The target is a FixH family protein from Metabacillus, or possibly one domain of it.

Target sequence: MKSKFFYLLPMLLLLLVSACSNQKDVVKLYPQESPINIDILLPETITVNENTNFKVQLNQAGKALENPDFVHFEIWNQEGTVYHSMEEAVEEGNGIYSLSKELEQEGLYFIKVHASSNGSIIIPQKQFVVGRLTEKNEEFLLKGSKPDVEGHDSHH

Starting binder, a 70-residue minibinder: DFEEIKEIIREELQRQIMYYIFLEDKVNEEIQEANQEGDFELAQEFYKIDMFLMEQRGGLHKKLKILNKL

In silico complex, binder last:
Amino acid sequence: MKSKFFYLLPMLLLLLVSACSNQKDVVKLYPQESPINIDILLPETITVNENTNFKVQLNQAGKALENPDFVHFEIWNQEGTVYHSMEEAVEEGNGIYSLSKELEQEGLYFIKVHASSNGSIIIPQKQFVVGRLTEKNEEFLLKGSKPDVEGHDSHH
Amino acid sequence: DFEEIKEIIREELQRQIMYYIFLEDKVNEEIQEANQEGDFELAQEFYKIDMFLMEQRGGLHKKLKILNKL
Repeated sequence: MKSKFFYLLPMLLLLLVSACSNQKDVVKLYPQESPINIDILLPETITVNENTNFKVQLNQAGKALENPDFVHFEIWNQEGTVYHSMEEAVEEGNGIYSLSKELEQEGLYFIKVHASSNGSIIIPQKQFVVGRLTEKNEEFLLKGSKPDVEGHDSHH
Repeated sequence: DFEEIKEIIREELQRQIMYYIFLEDKVNEEIQEANQEGDFELAQEFYKIDMFLMEQRGGLHKKLKILNKL
């Protein structure tokens, strides 16, 4: 067994592996794997039974996001009477993605956006109000702040 | 009575939904941190957790919808 040459060959292979590792680091530093930036653009006023356009502005690597893997919306109310699961967004151009809905009840709502592009995923959520908060919404929010103490206050 | 029991169950379902919303928001914070560090593989793993949480919450939405019709 020629130990000197056999030992040199594995050492040389180790150097090649190090070069491949550096190439992976260089790919990670390039903007093609940049995070998605999102801004959920809600109308200032949202009215029951009126068509509302829910928008997001998506950017990636400092540019308007084009050709995402997906952009989906979820919209539901706290009272549990409205639930829109994973609705596909409409592309409006210039990184704007939207969903049009008429919401049939006033009160507290949630919107969640699912967006994926070039290895990046983002799932932001936001609260909003249609018309005004209902009494049930207000009671629920107060219980969330003071769960065990507030539940049996009959002093009203 | 039946209406009182319905209300108790409805409030519990709503509370559970809010807890899943809280968890999903925390998962999004982890995803955003992973994205900022350039660890998109870790972000994908957290998204699998989000998909599980969303599926559980989706089931609660359906139960609440059924209960509201009774």

The site lies mostly on the target's strands and adjoining loops, mixing nonpolar residues such as Phe70, Trp76, Ile121 and Ile123 with charged ones such as Glu74 and Lys112. The binder lays two helices across it. Every structure and outcome here is computed, and nothing is measured. Each variant carries several swaps in the binder and is compared with the baseline, the best design so far.

Q: Should I prioritize glutamate in place of Arg57, with arginine in place of Leu64?

A: No, predicted binding falls sharply. In the baseline, Arg57 forms a salt bridge with the target's Glu74 and leans on its Trp76, while Leu64 rests on its Gly80. The variant has no reliable pose, so its contacts are unknown. A glutamate facing Glu74 could plausibly turn attraction into repulsion.

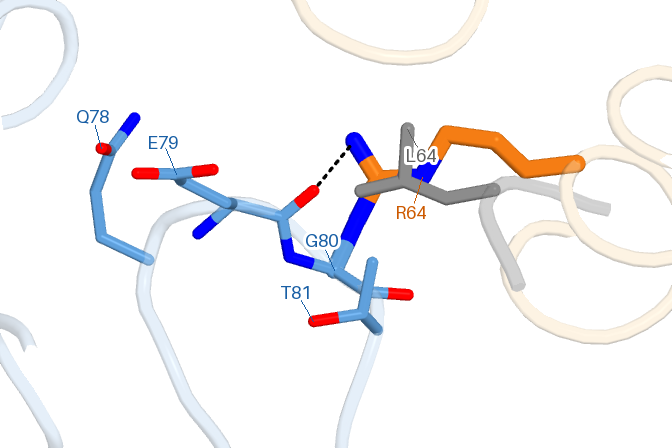
Arginine in place of Leu64 near the target's Glu79, Gly80 and Thr81, with the old side chain gray, the new one orange and target residues blue. Dashes in these pictures mark polar contacts in a single prediction; a bond that most other predictions lack is treated as absent in the text.

Q: Tighter or looser binding with tryptophan in place of Ile31, serine in place of Asn35 and glutamine in place of Met54?

A: Much looser, by prediction. The binder shifts, and bulky Trp31 keeps the target's Ile121 but loses Ile123. Ser35 trades a hydrogen bond to the Ile121 backbone for one to the target's Gln32. Gln54 hydrogen-bonds to the target's His114 but leaves Lys112. The new polar contacts apparently fail to offset the disturbed packing.

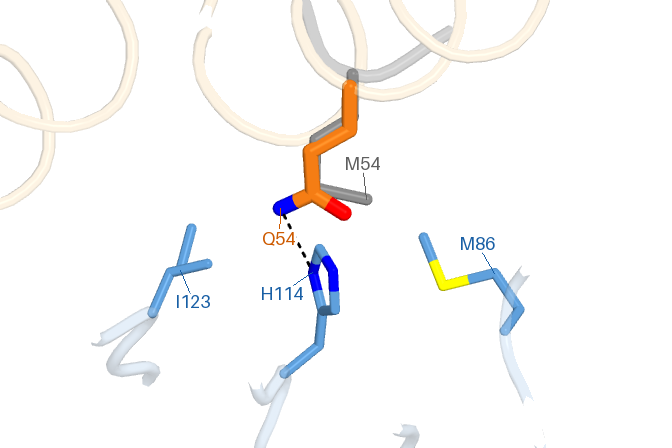
Glutamine in place of Met54 beside the target's Met86, His114 and Ile123, with the old binder overlaid on the new pose.

Q: Suppose the binder has leucine in place of Asp25 and histidine in place of Tyr47. What happens to binding?

A: It is predicted to weaken. Leu25 makes fuller contact with the target's Gln125. However, Tyr47 spans the target's Phe70, Ile121 and Ile123, whereas His47 reaches only Ile121. The smaller, more polar ring may cover this greasy patch poorly.

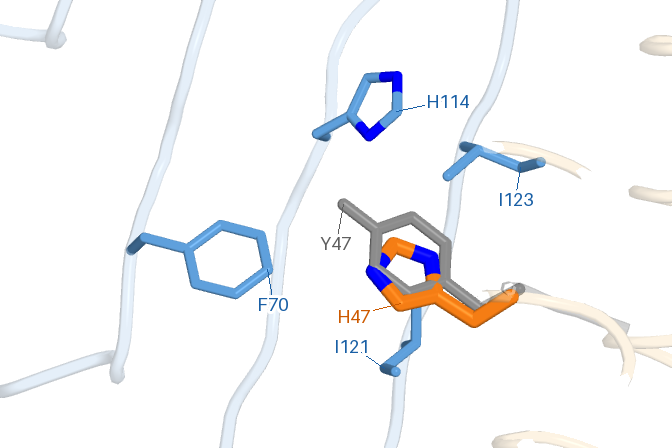
Histidine in place of Tyr47 beside the target's Phe70, Ile121 and Ile123.

Q: Should I prioritize tyrosine in place of Phe40, with lysine in place of Leu64?

A: No, computed binding falls. Tyr40 stays against the target's Gly119 and Ser120, but replaces packing on Glu33 and Ser34 with a hydrogen bond to the Glu33 backbone. Lys64 bonds to the target's Gln78 backbone, while the binder's Gln14 loses its own bond there. These exchanges do not clearly explain the decline.

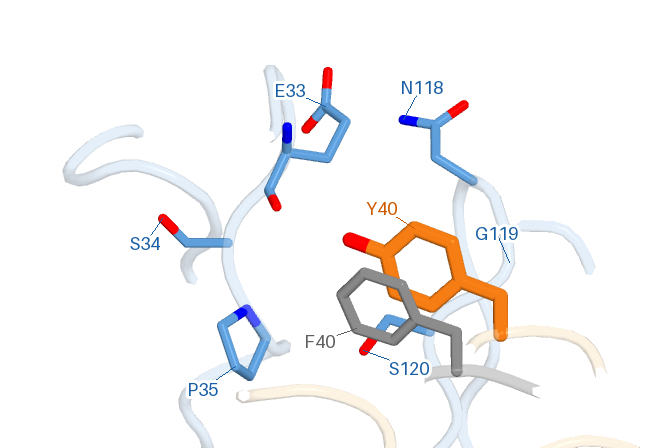
Tyrosine in place of Phe40 among the target's Glu33, Ser34, Gly119 and Ser120.

Q: Tighter or looser binding with aspartate in place of Asn35 and serine in place of Asp50?

A: Tighter, by prediction, and this variant becomes the baseline. Asp35 leaves the target's Pro35, keeps the hydrogen bond to the Ile121 backbone and adds one to Ser120. A carboxylate accepts hydrogen bonds well, which may suit this spot. Ser50 gives up a salt bridge with the target's Lys112 and only grazes Ile123, but it may spare a charge from sitting against that nonpolar residue. The binder also shifts, so neither swap earns sole credit.

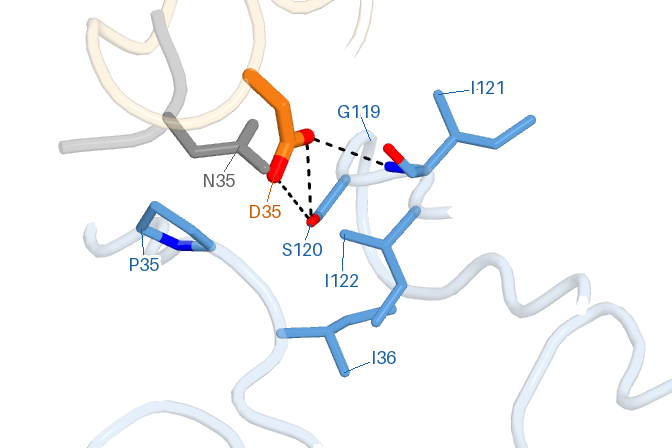
Aspartate in place of Asn35 beside the target's Pro35, Ser120 and Ile121.

Q: Suppose the binder has methionine in place of Phe40 and glutamate in place of Tyr47. What happens to binding?

A: It is expected to weaken greatly. Met40 keeps the target's Gly119 but loses Glu33 and Ser120. Glu47 hydrogen-bonds to the target's His114, as Tyr47 does in the baseline, yet abandons Phe70 and Ile123, and the pose moves. That bond seems a poor substitute for a broad ring over nonpolar surface.

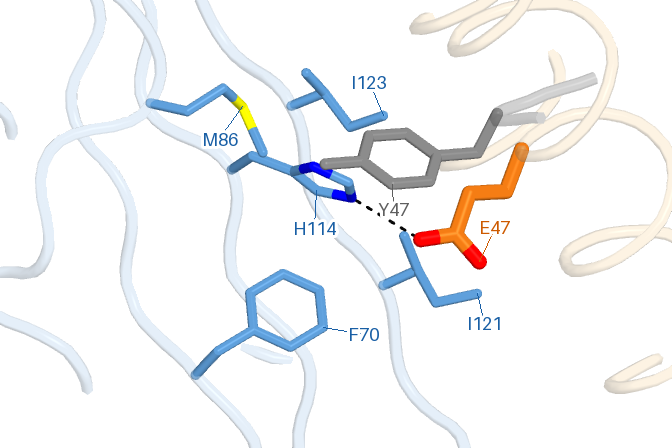
Glutamate in place of Tyr47 near the target's Phe70, His114, Ile121 and Ile123.

Q: Should I prioritize asparagine in place of Gln14, methionine in place of Phe40 and methionine in place of Leu64?

A: No, modelled binding falls. The shorter Asn14 bonds to the target's backbone at Gln78 instead of Glu79. Met40 again touches only the target's Gly119, and Met64 keeps Gly80 but loses Thr81. Both flexible methionines cover less of the loops, which may contribute.

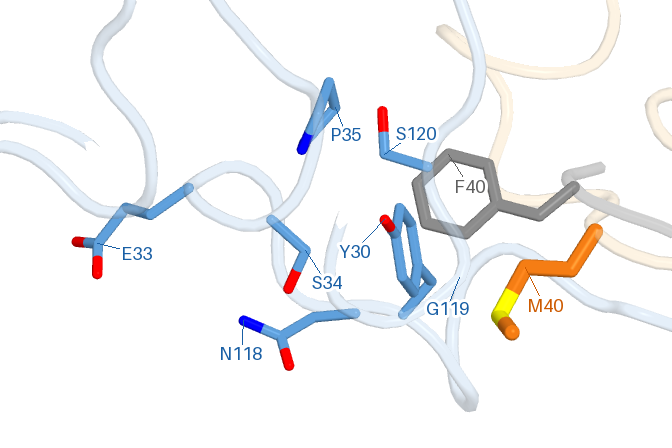
Methionine in place of Phe40 near the target's Glu33, Gly119 and Ser120.

Q: Tighter or looser binding with asparagine in place of Phe22 and serine in place of Ala43?

A: Looser, in the prediction. Phe22 only brushes the target's Lys146, and Asn22 finds no lasting partner. Ser43, like alanine, skims the target's Ile121. Such marginal contacts explain little. The cost may be indirect, since both new residues favor helices less and the binder's His61 loses its hold on the target's Gly80.

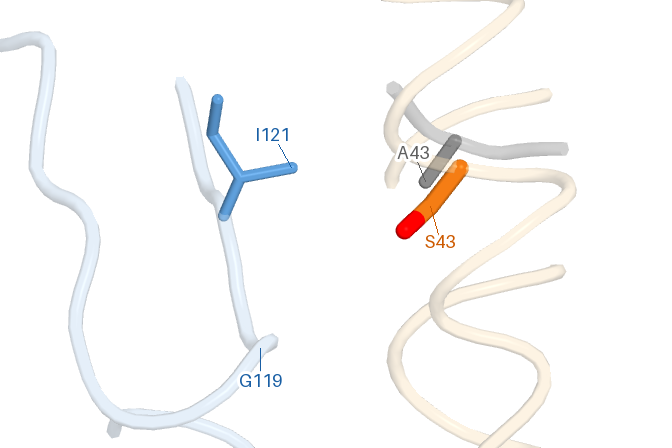
Serine in place of Ala43 near the target's Gly119 and Ile121.

Q: Suppose the binder has lysine in place of Gln44 and histidine in place of Met54. What happens to binding?

A: It is predicted to weaken a great deal. Gln44 hydrogen-bonds to the target's Gly119 backbone and lies against Ile121, and Lys44 does neither. His54 retains methionine's contacts with the target's Glu74 and Met86 and adds a hydrogen bond to Glu74. Losing the Gln44 contacts may matter, as may putting a rigid polar ring beside Met86.

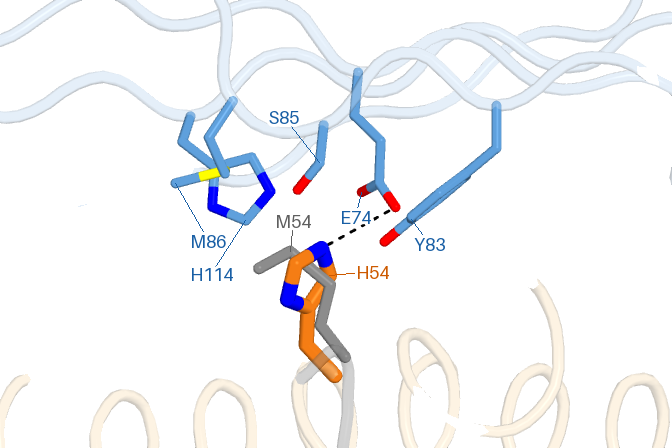
Histidine in place of Met54 beside the target's Glu74, Met86 and His114.

Q: Should I prioritize alanine in place of Asp35, with leucine in place of Gln36?

A: No, predicted binding falls. Leu36 settles on the target's Pro35, which glutamine hardly reaches. Alanine's methyl group cannot hydrogen-bond, so the links to the target's Ser120 and Ile121 disappear, and the binder shifts. This suggests that Asp35 helps hold it in position.

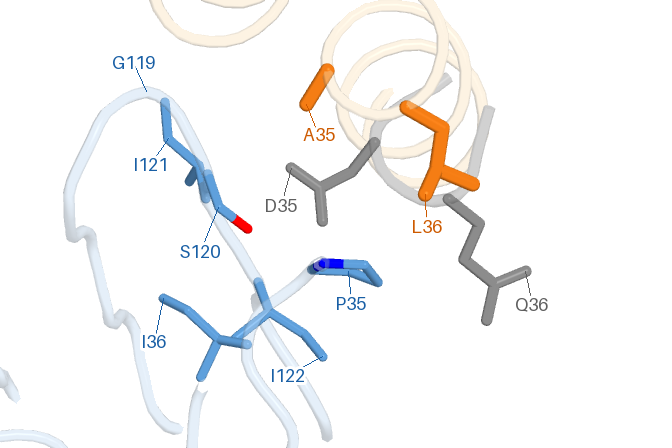
Alanine in place of Asp35 and leucine in place of Gln36 near the target's Pro35, Ser120 and Ile121.

Q: Tighter or looser binding with glutamine in place of Glu11, glutamine in place of Met51 and glutamate in place of Arg57?

A: Far looser, by prediction, with no dependable pose to inspect. In the baseline, Glu11 has no stable partner, Met51 touches the target's Met86, and Arg57 pairs with its Glu74. Glu57 has now accompanied an unreliable pose twice, with different companion swaps, which strengthens the case for charge repulsion.

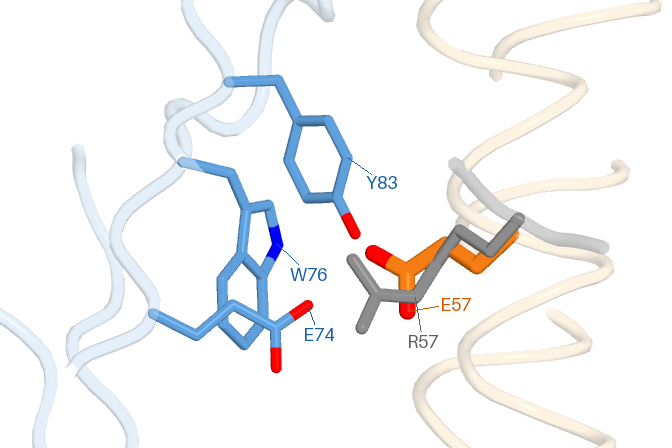
Glutamate in place of Arg57 near the target's Glu74, Trp76 and Tyr83.

Q: Suppose the binder has lysine in place of Gln14 and leucine in place of Met51. What happens to binding?

A: It is expected to weaken sharply. Lys14 trades a hydrogen bond to the target's Glu79 backbone for a salt bridge with that residue, but also approaches the target's positive Lys136. Leu51 loses contact with the target's Met86. The neighboring like charge may undercut the salt bridge, though the swaps cannot be separated.

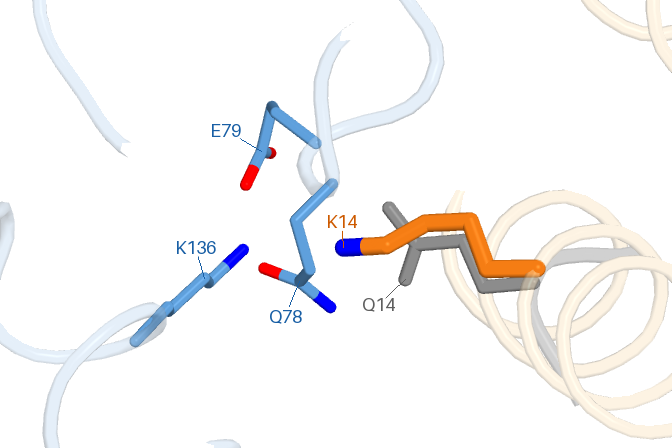
Lysine in place of Gln14 near the target's Gln78, Glu79 and Lys136.

Q: Should I prioritize leucine in place of Phe22, with arginine in place of Tyr47?

A: No, computed binding drops steeply. Leu22 loses only a faint contact with the target's Lys146. Arg47 keeps the target's Ile121 and bonds to the Gly119 backbone, but leaves Phe70, His114 and Ile123. The pose shifts, and the binder's Asp35 loses its backbone bond. Neither charge seems to suit position 47.

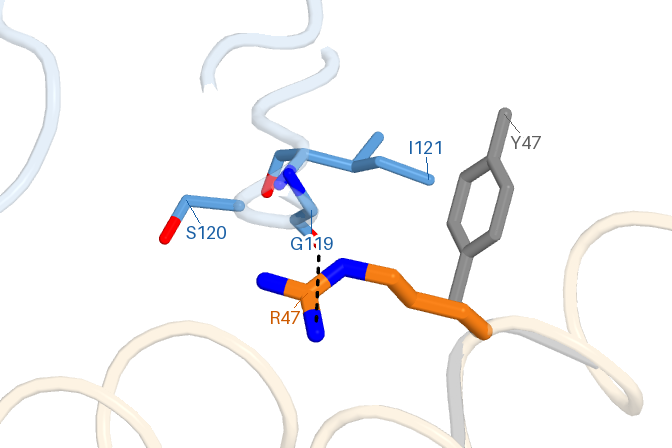
Arginine in place of Tyr47 beside the target's Gly119, Ser120 and Ile121, with the old binder overlaid on the new pose.

Q: Tighter or looser binding with asparagine in place of Asp35, lysine in place of Gln44 and arginine in place of Met54?

A: Much looser, as modelled. Asn35 keeps the bond to the target's Ile121 backbone but drops Ser120, and Lys44 again misses the Gly119 backbone. Arg54 gains a salt bridge with the target's Glu74 and a hydrogen bond to Tyr83. These do not compensate, perhaps because the binder's Arg57 already pairs with Glu74.

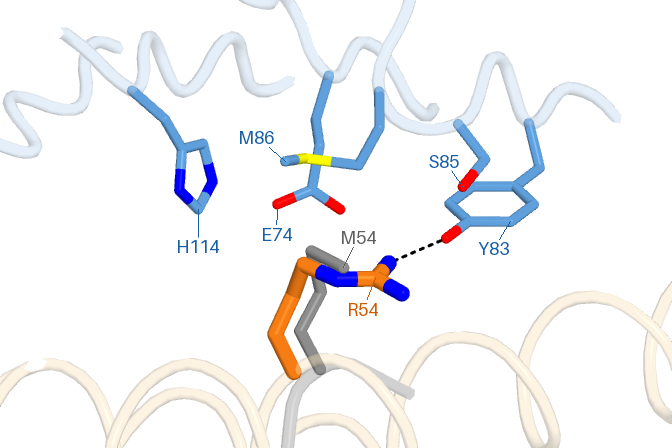
Arginine in place of Met54 beside the target's Glu74, Tyr83 and Met86.

Q: Suppose the binder has tryptophan in place of Asp35 and tyrosine in place of Leu64. What happens to binding?

A: It is predicted to weaken. Trp35 lies against the target's Glu33, Gly119 and Ser120 without aspartate's hydrogen bonds. Tyr64 bonds to the target's backbone at Gln78 and Glu79 but leaves Thr81. The pose moves and the binder's Phe40 comes off Gly119, suggesting that the tryptophan crowds it.

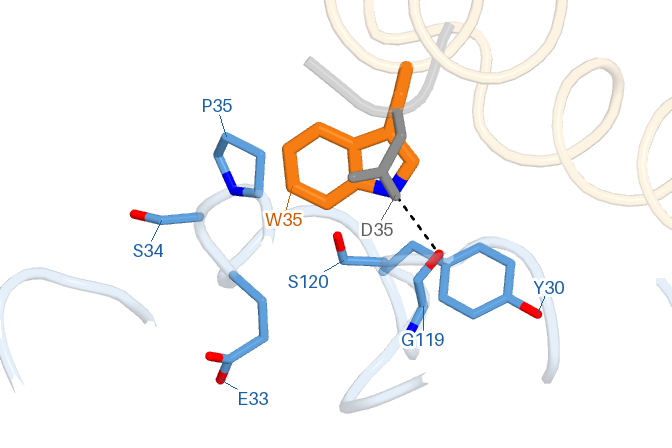
Tryptophan in place of Asp35 near the target's Glu33, Gly119 and Ser120, with the old binder overlaid on the new pose.

Q: Should I prioritize leucine in place of Glu7, tyrosine in place of Phe40 and phenylalanine in place of Tyr47?

A: No, expected binding falls. Leu7 forfeits a salt bridge with the target's Lys136, and Tyr40 keeps only the target's Gly119. Phe47 still covers the target's Phe70, Ile121 and Ile123, but lacks the hydroxyl that bonds to His114. Any of these losses could contribute.

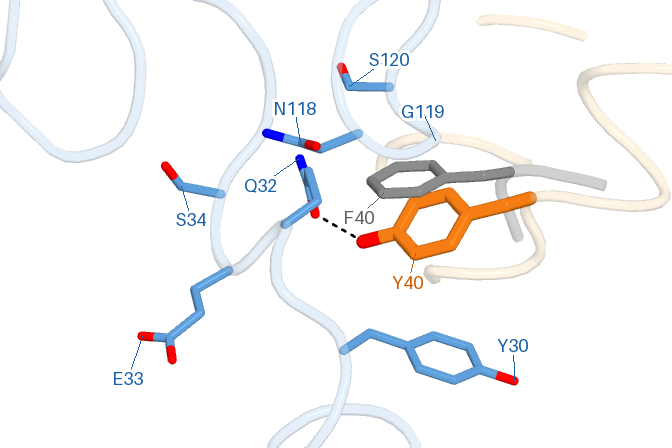
Tyrosine in place of Phe40 near the target's Glu33, Gly119 and Ser120.

Q: Tighter or looser binding with tryptophan in place of Glu7, tyrosine in place of Gln14 and leucine in place of Arg57?

A: Far looser, by prediction. Trp7 loses the salt bridge to the target's Lys136, and Tyr14 hydrogen-bonds to the target's Gln78 instead of Glu79. Leu57 cannot pair with the target's Glu74 and merely grazes Tyr83. Because leucine is neutral, the lost attraction at position 57 may matter even without repulsion.

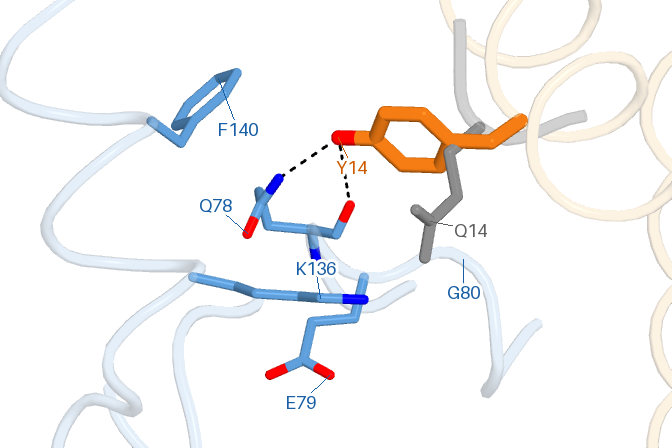
Tyrosine in place of Gln14 near the target's Gln78, Glu79 and Phe140.

Q: Suppose the binder has serine in place of Asp1, leucine in place of Ile21 and phenylalanine in place of His61. What happens to binding?

A: It is predicted to improve, and these swaps are kept. Position 1 stays clear of the target, and Leu21 rests on the target's Trp76 as isoleucine does. Phe61 gives up histidine's hydrogen bond to the target's Gly80 backbone while still contacting Trp76, Gly80 and Tyr83. A nonpolar ring may suit these aromatic neighbors better, though the contacts do not single out a cause.

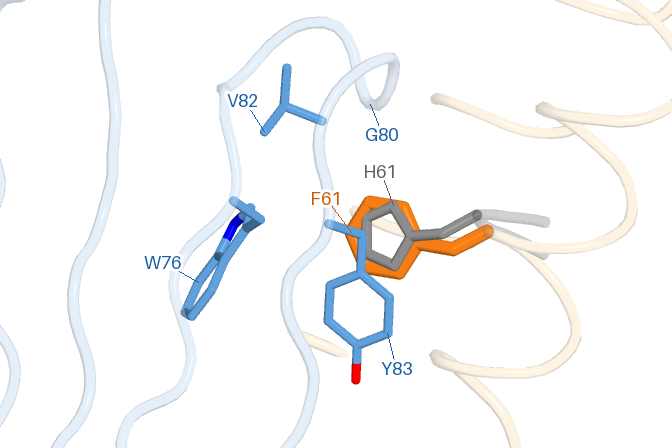
Phenylalanine in place of His61 beside the target's Trp76, Gly80 and Tyr83.

This variant is the best design overall, carrying Ser1, Leu21, Asp35, Ser50 and Phe61. Its interface is modelled with confidence, and its predicted binding is far better than the starting binder's.

Final sequence: SFEEIKEIIREELQRQIMYYLFLEDKVNEEIQEADQEGDFELAQEFYKISMFLMEQRGGLFKKLKILNKL

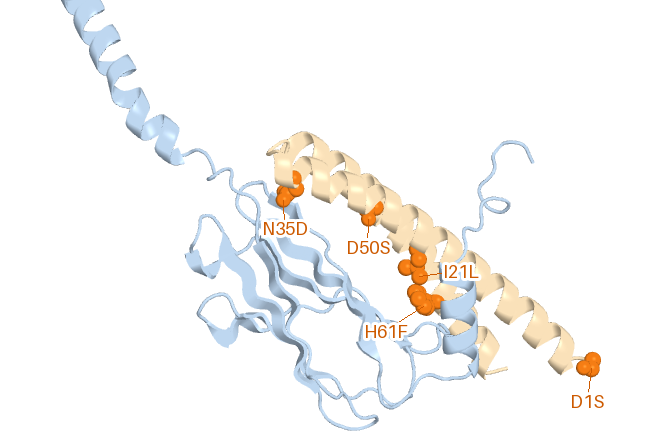
The final complex, with the target pale blue, the binder pale orange and side chains that differ from the start as orange spheres.

What this target wants is inferred from grouped swaps, so no single preference is proven. The predictions favor nonpolar cover on its strands: the binder's Tyr47 over Phe70, Ile121 and Ile123, with a hydroxyl for His114; Ile31 on the same isoleucines; Leu21 and Phe61 against Trp76; and Met54 beside Met86. On the target's loops, they favor the binder's Phe40 against Glu33 and Gly119, and its Leu64 on Gly80.

Among polar contacts, they favor a positive Arg57 facing the target's Glu74, a short acidic Asp35 bonding to Ser120 and Ile121, and neutral amides, Gln14 and Gln44, reaching the target's backbone. The binder's Glu24 pairs with the target's Lys112, while position 50 can be small and uncharged.

The predictions argue against removing or reversing the charge at binder position 57, placing a charge at 47, or using lysine at 14 or 44. They also disfavor polar replacements for Met54, even those that add a hydrogen bond or salt bridge.